The target was a putative ubiquitin-conjugating enzyme from Trypanosomatidae.

Target sequence: MSVRTVRRANMDFARLTELAKSGSPTIRAVDMADENGATDHGDAFHWRVRVMPPAESIYHGTTYDILFTLSREDYPFKPPAVRVLTRIFNPMVSEDGAVCEGLLHNDDWKPTTPVPDVVAHVVKAIFVDYKIYAVLNERAAGVMATATPEEFKKHVQRTRASDARA

Starting nanobody, numbered sequentially along the chain: QVQLQESGGGLVQPGGSLRLSCAASGGTSDRYFLSWVRQAPGEGREWVSSILSPNGRTFYADSVKGRFTIARDNVKNTLYLLMDSLKSDDTAVYYCAKAEFYPGGRYELHWGQGTQVTVSS

Structure prediction before any mutation:
Amino acid sequence: MSVRTVRRANMDFARLTELAKSGSPTIRAVDMADENGATDHGDAFHWRVRVMPPAESIYHGTTYDILFTLSREDYPFKPPAVRVLTRIFNPMVSEDGAVCEGLLHNDDWKPTTPVPDVVAHVVKAIFVDYKIYAVLNERAAGVMATATPEEFKKHVQRTRASDARA
Amino acid sequence: QVQLQESGGGLVQPGGSLRLSCAASGGTSDRYFLSWVRQAPGEGREWVSSILSPNGRTFYADSVKGRFTIARDNVKNTLYLLMDSLKSDDTAVYYCAKAEFYPGGRYELHWGQGTQVTVSS
């Protein structure tokens, strides 16, 4: 693991922390985490980012924790892997929080991409645009395909509420 | 405005095959699900299968996996459901549906009129 990779990971984490402290409407908290999202023994290669979905999103009104996992060998030349830690009812997010690999592994990733823009892209893709790169939750996709938007929103709220009690 | 019209339903023996068609016209989004949904007598609606635009990915309810195939002809704007190894439990009205996605998490759901499939000896 190179000194450059460690330096870049710490610099990007500090940038996200600065945004949360400055009152970002979207990025509410940032913690170093482990590979499972726990913060007791976190490091600079696992970021737990608490986000508030934008006001136009049906997910708005509660926060979601997203885990960014950086490649120790290749960051920033490989993008972070993304997993949603908070329970979410969404066709693009599996029940264990997995997100389609293509979300960040595409032509838009550059090592010079500012880390706030990386987080904004992820938030927009999951909560706003429904850029469905793959279906990872067939039950959620089936409901979206057959239910009114109001009925779909009820599933969103029930799923999120089940996690808030934990 | 989205218009959906199903055809191809009918009476078939168990183990038989049918192909359903849905003529789809209109719409303003290039991001959508096209779906088959069925409703048996006295039952609620049951999702059967979908195809996602633009990437063409397909997915199926467990009850029909391996027996049914969804496909789309983009030139004719026609959605198909190829049904093989039909069982009496497949008896239902089959609906074509389109869920169009828009910015801001908004989507619009459109339904066809339905076509009857009856599986009986």
């Amino acid at each position: 693991m190179s000194v450059r990779t460690v330096r870049r990971a710490n610099m990007d984490f500090a940038r996200l922390t600065e945004l949360a402290k400055s009152g970002s409407p979207t990025i509410r908290a940032v913690d170093m985490a482990d590979e499972n999202g726990a913060t007791d023994h976190g490091d600079a290669f696992h970021w737990r980012v608490r986000v508030m979905p934008p006001a136009e999103s049906i997910y708005h009104g509660t926060t979601y924790d997203i885990l960014f996992t950086l490649s120790r060998e290749d960051y920033p030349f490989k993008p972070p892997a993304v997993r949603v830690l908070t329970r979410i009812f969404n066709p693009m997010v599996s029940e264990d929080g997995a997100v389609c690999e293509g979300l960040l592994h595409n032509d838009d990733w550059k090592p010079t991409t500012p880390v706030p823009d990386v987080v904004a892209h992820v938030v927009k893709a999951i909560f706003v645009d429904y850029k469905i790169y793959a279906v990872l939750n067939e039950r959620a996709a089936g409901v979206m395909a057959t239910a009114t938007p109001e009925e779909f929103k009820k599933h969103v709220q029930r799923t999120r509420a089940s996690d808030a009690r934990a | 405005q989205v218009q959906l019209q199903e055809s191809g339903g009918g009476l078939v023996q168990p183990g038989g095959s049918l192909r359903l068609s849905c003529a789809a016209s209109g719409g303003t989004s290039d991001r959508y699900f096209l779906s088959w949904v069925r409703q048996a007598p006295g039952e609620g609606r049951e999702w059967v299968s979908s195809i996602l635009s633009p990437n063409g990915r397909t997915f199926y309810a467990d009850s029909v996996k391996g027996r049914f195939t969804i496909a789309r002809d983009n030139v004719k704007n026609t959605l198909y459901l190829l049904m093989d190894s039909l069982k009496s439990d497949d008896t239902a009205v089959y609906y074509c549906a389109k869920a169009e996605f828009y910015p801001g998490g908004r989507y619009e759901l459109h339904w066809g009129q339905g076509t009857q499939v009856t599986v009986s000896s």

All structures and effects on binding were computed, and none was tested experimentally.

## Position 107 to phenylalanine

The variant with phenylalanine in place of the binder's Tyr107 lost predicted affinity. This CDR3 tyrosine had rested against target Met144, Pro149 and Phe152 while hydrogen-bonding to the backbone of Ala147 and Thr148. Without its hydroxyl, no reliable binding mode emerged, suggesting that the ring needed a polar anchor.

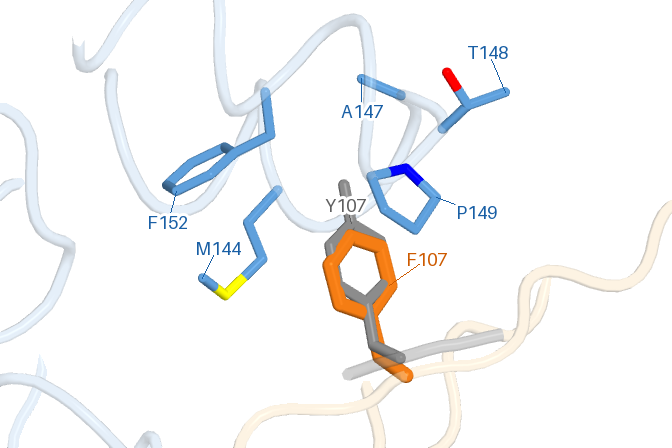
Phenylalanine (orange) in place of Tyr107 (gray), with target Met144, Ala147, Thr148, Pro149 and Phe152 in blue. Here and below, any dashes link polar atoms that lie close in one sampled model; the text goes by what most predictions agree on, which may be fewer bonds.

## Positions 31 and 102

With lysine in place of Arg31 and tryptophan in place of Tyr102, predicted recognition of the target deteriorated. Arg31 in CDR1 had hydrogen-bonded to the backbone of target Asp129, while Tyr102 in CDR3 only grazed target Val128. The variant could not be placed reliably, and neither change could be blamed alone.

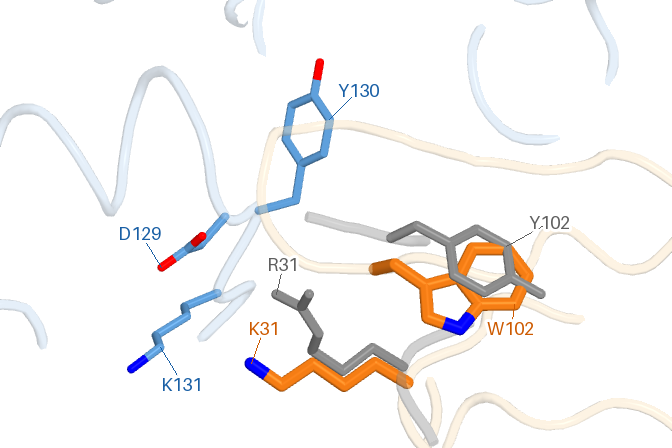
Lysine in place of Arg31 and tryptophan in place of Tyr102, overlaid on the reference pose, with target Asp129, Tyr130 and Lys131.

## Position 107 to proline

The variant with proline in place of Tyr107 was dropped for weaker predicted binding. Its position on the target was uncertain. Proline offers neither an aromatic ring nor a hydrogen-bond donor, and it may also have distorted CDR3.

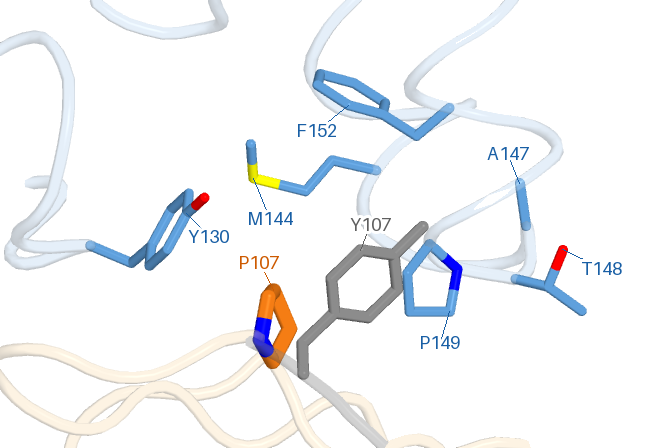
Proline in place of Tyr107, with target Tyr130, Met144, Pro149 and Phe152.

## Positions 103 and 107

For predicted binding, tryptophan in place of Pro103 together with phenylalanine in place of Tyr107 was detrimental. Pro103 in CDR3 had made no lasting target contact, and the variant gave no dependable complex. Phenylalanine had already fared poorly alone, so the tryptophan evidently did not rescue it.

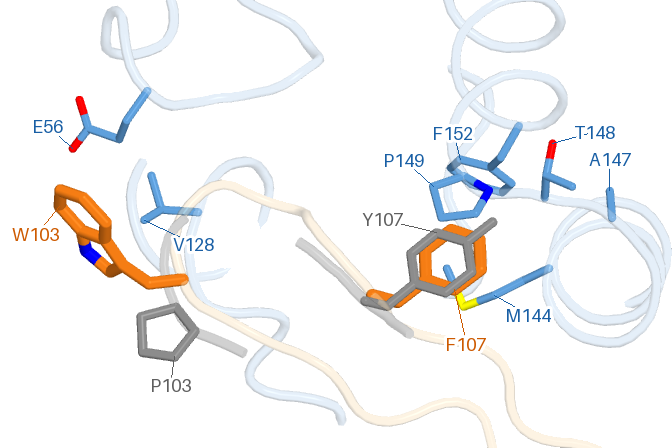
Tryptophan in place of Pro103 and phenylalanine in place of Tyr107, with target Glu56, Val128, Met144 and Phe152.

## Position 107 to tryptophan

The variant with tryptophan in place of Tyr107 gained predicted affinity and replaced the starting design as the reference. The indole kept the contacts with target Met144, Pro149 and Phe152 and added packing against Ile58, Tyr130 and Thr148. It still hydrogen-bonded to the backbone of Ala147, though no longer to Thr148. The larger ring probably filled this mostly hydrophobic site better while retaining a donor.

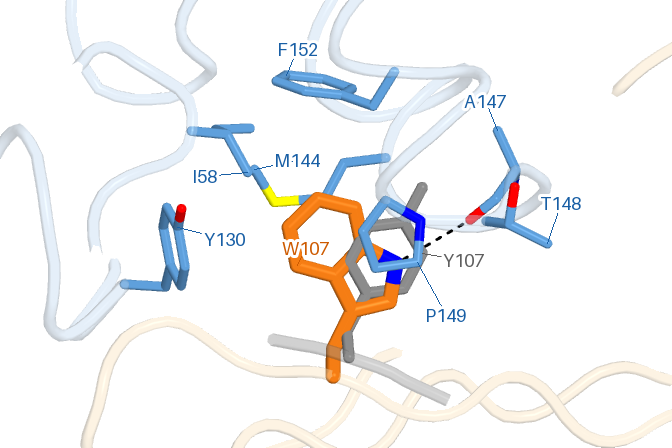
Tryptophan in place of Tyr107, with target Ile58, Tyr130, Met144, Ala147 and Phe152.

## Positions 59 and 105

With asparagine in place of Phe59 and lysine in place of Gly105, modeled recognition worsened. In CDR2, Asn59 still touched target Val135 but lost the ring's contact with Glu138. In CDR3, where glycine had brushed target Val128 and Tyr130, Lys105 lay against Glu56, Ser57 and Ile58 and made a main-chain hydrogen bond with Glu56. It also came near target Lys153, so charge repulsion, the lost ring or both may have outweighed the new contacts.

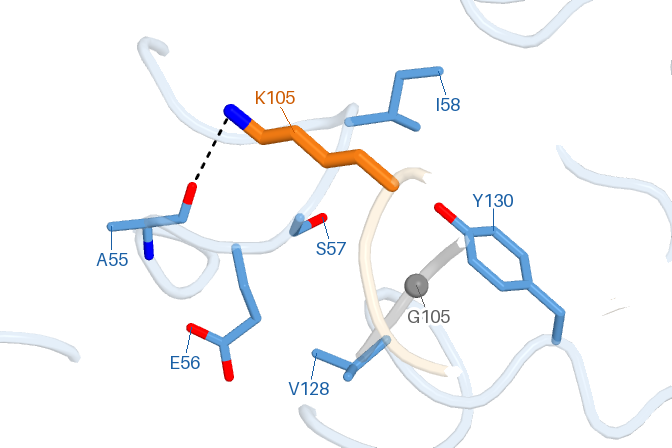
Lysine in place of Gly105, with target Glu56, Ser57, Ile58, Val128 and Tyr130.

## Position 33 to leucine

The variant with leucine in place of Phe33 was predicted to bind worse and was set aside. The CDR1 ring had spanned target Ile132, Met144 and Ala145, whereas leucine reached only Ala145. Binder Trp47 also lost touch with target Thr146. Leucine seemed too small to bridge the target's loop and helix here.

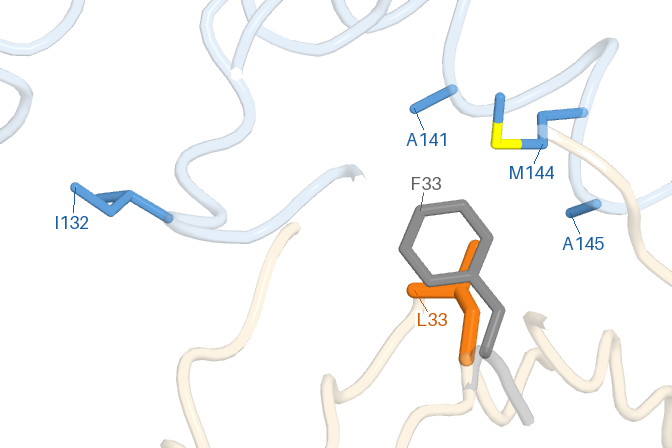
Leucine in place of Phe33, with target Ile132, Ala141, Met144 and Ala145.

## Positions 31 and 107

As far as predicted binding went, serine in place of Arg31 with phenylalanine in place of Trp107 was severely detrimental. No credible complex emerged. Arg31 had hydrogen-bonded to the backbone of target Asp129 and Tyr130, probably beyond serine's reach, and phenylalanine lacked the indole's breadth and its donor for target Ala147. The cost of each change could not be separated.

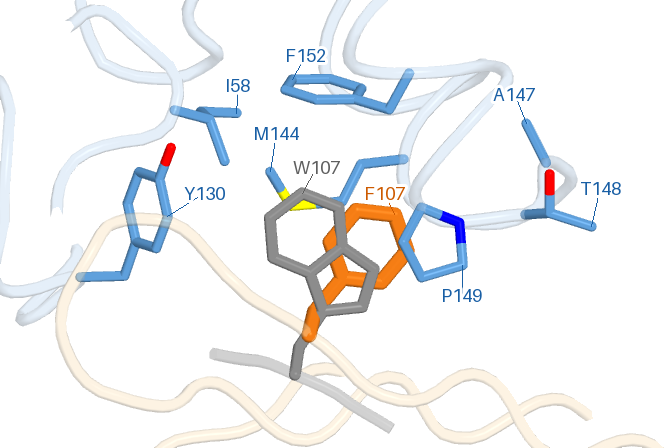
Phenylalanine in place of Trp107, with target Ile58, Tyr130, Met144, Ala147 and Phe152.

## Position 31 to glutamine

The variant with glutamine in place of Arg31 kept about the same predicted affinity, and the reference retained arginine. Glutamine preserved the hydrogen bond to the backbone of target Tyr130 but not that to Asp129. A positive charge therefore appeared dispensable here.

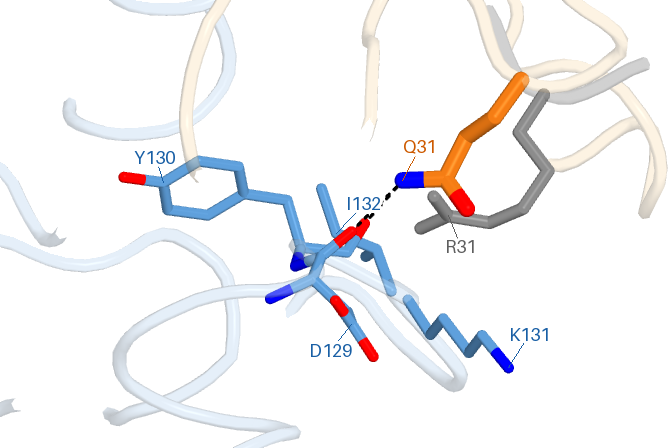
Glutamine in place of Arg31, with target Asp129, Tyr130, Lys131 and Ile132.

## Position 107 to arginine

With arginine in place of Trp107, computed recognition declined. Arginine hydrogen-bonded to the backbone of target Met144, Ala147 and Thr148, but of the indole's packing partners only Met144 remained. Elsewhere, binder Arg57 gained a hydrogen bond, while Arg31, Trp47 and Asn55 lost contacts. Polar bonds apparently could not substitute for a broad aromatic face.

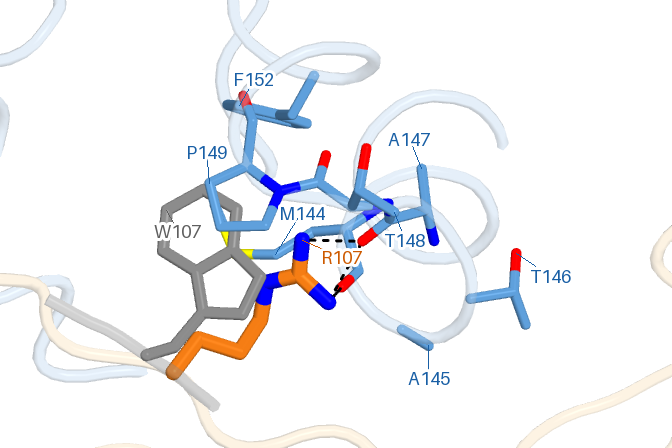
Arginine in place of Trp107, with target Met144, Ala147, Thr148 and Phe152.

## Positions 107 and 109

The variant with histidine in place of Trp107 and phenylalanine in place of Leu109 was discarded for far weaker predicted binding. It had no well-defined placement. Histidine may have underfilled the indole's site, or phenylalanine may have crowded target Thr146 and Ala147, where the CDR3 leucine had sat.

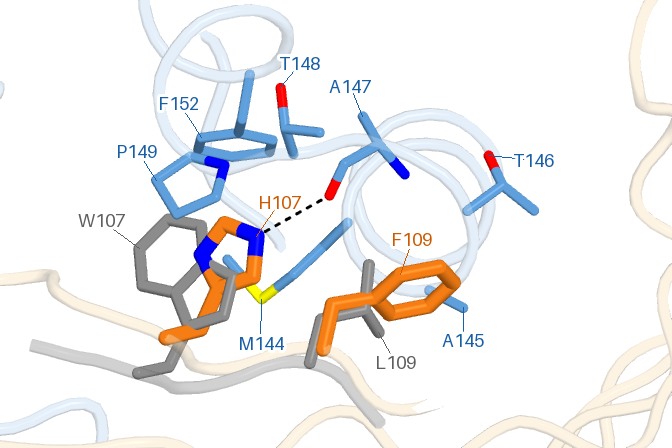
Histidine in place of Trp107 and phenylalanine in place of Leu109, with target Met144, Thr146, Ala147 and Phe152.

## Position 101 to leucine

For modeled binding, leucine in place of Phe101 was beneficial, and this variant became the reference. The CDR3 phenylalanine had leaned on target Tyr130 and Met144, whereas leucine only skimmed Tyr130 and Ile132. Binder Trp107 gained a hydrogen bond to the backbone of target Met144, while binder Trp47 lost its contact with target Thr146. These contacts did not clearly explain the gain.

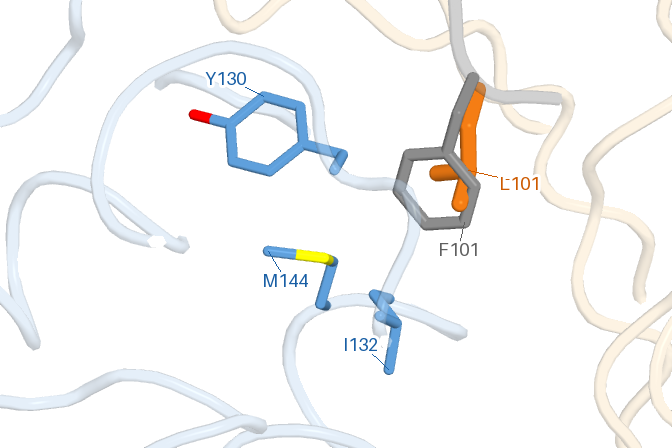
Leucine in place of Phe101, with target Tyr130, Ile132 and Met144.

## Positions 57 and 99

The variant with tyrosine in place of Arg57 and methionine in place of Ala99 gained predicted affinity and became the reference. In CDR2, Tyr57 kept arginine's packing against target Val135, gave up the bond to its backbone, and both lay against and hydrogen-bonded to Glu138. In CDR3, Met99 extended alanine's contact with target Ala145 to include Met144.

Binder Leu101 also settled against target Tyr130. Either change might have offset the losses, which were the binder's Lys65 salt bridge to target Glu138, its Phe59 contact with Val135 and its Trp107 bond to Met144.

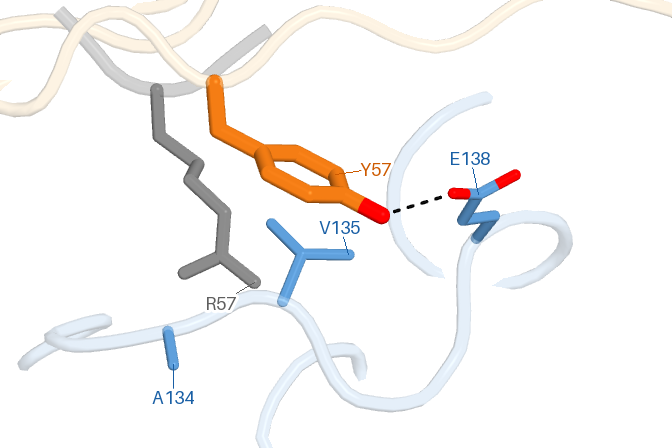
Tyrosine in place of Arg57, with target Ala134, Val135 and Glu138.

## Position 54 to serine

With serine in place of Pro54, predicted recognition deteriorated. The CDR2 proline had made no persistent contact, and serine merely grazed target Ile132. Binder Lys65 regained its salt bridge, but Leu101 lost its packing against target Tyr130. Proline may have helped indirectly by holding the loop in shape.

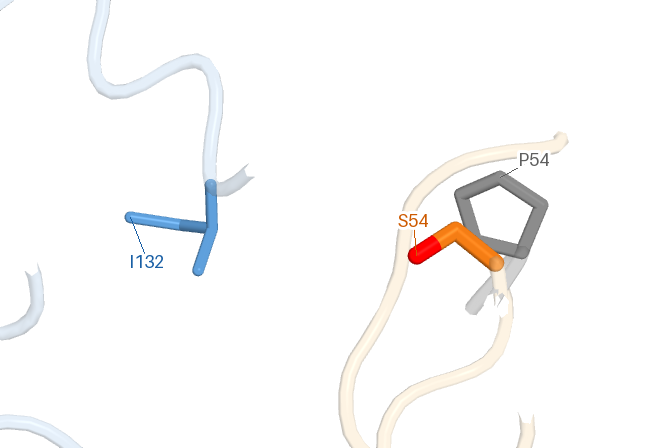
Serine in place of Pro54, with target Ile132.

## Positions 104 and 109

The variant with leucine in place of Gly104 and methionine in place of Leu109 was dropped for poorer computed binding. In CDR3, Leu104 traded glycine's backbone bond to target Asp129 for one to Val128 and nestled against Glu56 and Val128. Met109 kept target Thr146 but lost Ala147. Binder Trp47 regained target Thr146, while Leu101 lost its packing against target Tyr130. A rearranged loop or a poorer fit at 109 could each have been responsible.

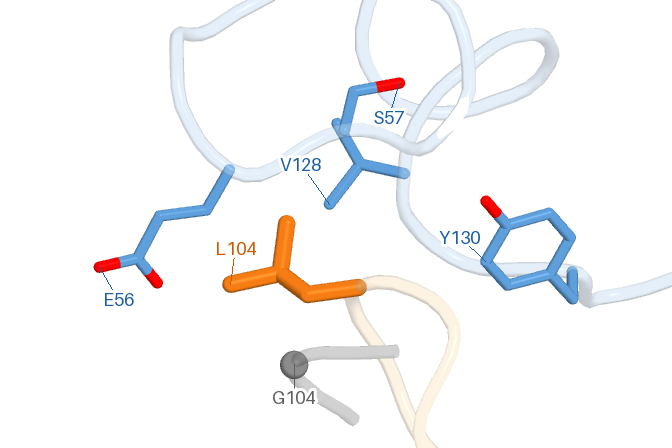
Leucine in place of Gly104, with the reference binder overlaid on the variant's pose beside target Glu56, Ser57, Val128 and Tyr130.

## What the predictions favored

The best design carried Tyr57, Met99, Leu101 and Trp107. Its interface was modeled with confidence, and its predicted binding was far better than that of the starting nanobody.

Final sequence: QVQLQESGGGLVQPGGSLRLSCAASGGTSDRYFLSWVRQAPGEGREWVSSILSPNGYTFYADSVKGRFTIARDNVKNTLYLLMDSLKSDDTAVYYCAKMELYPGGRWELHWGQGTQVTVSS

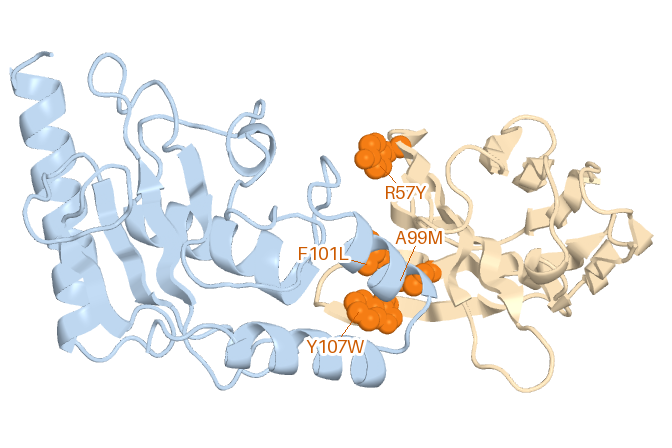
The final complex, with the target pale blue, the binder pale orange and side chains differing from the start as orange spheres.

The predictions favored hydrophobic cover of the target's helix around Met144 and Ala145 and of the neighboring loops. The clearest preference was for tryptophan at binder position 107, against target Tyr130, Met144, Thr148, Pro149 and Phe152. Its hydrogen bonds were absent from the final model, so broad packing seemed its most durable contribution. Phenylalanine was preferred to leucine at 33, but the reverse held at 101.

Tyrosine at 57, reaching target Glu138, and methionine at 99, on the helix, were favored as a pair. Position 31 accepted either arginine or glutamine, both long and polar, and 54 did better with proline than serine. The binder's Phe59, Gly104, Gly105 and Leu109 looked worth keeping, although each was changed only in combination.

The predictions argued against smaller or nonaromatic side chains at 107, a smaller one at 33 and, more tentatively, a positive charge near target Lys153.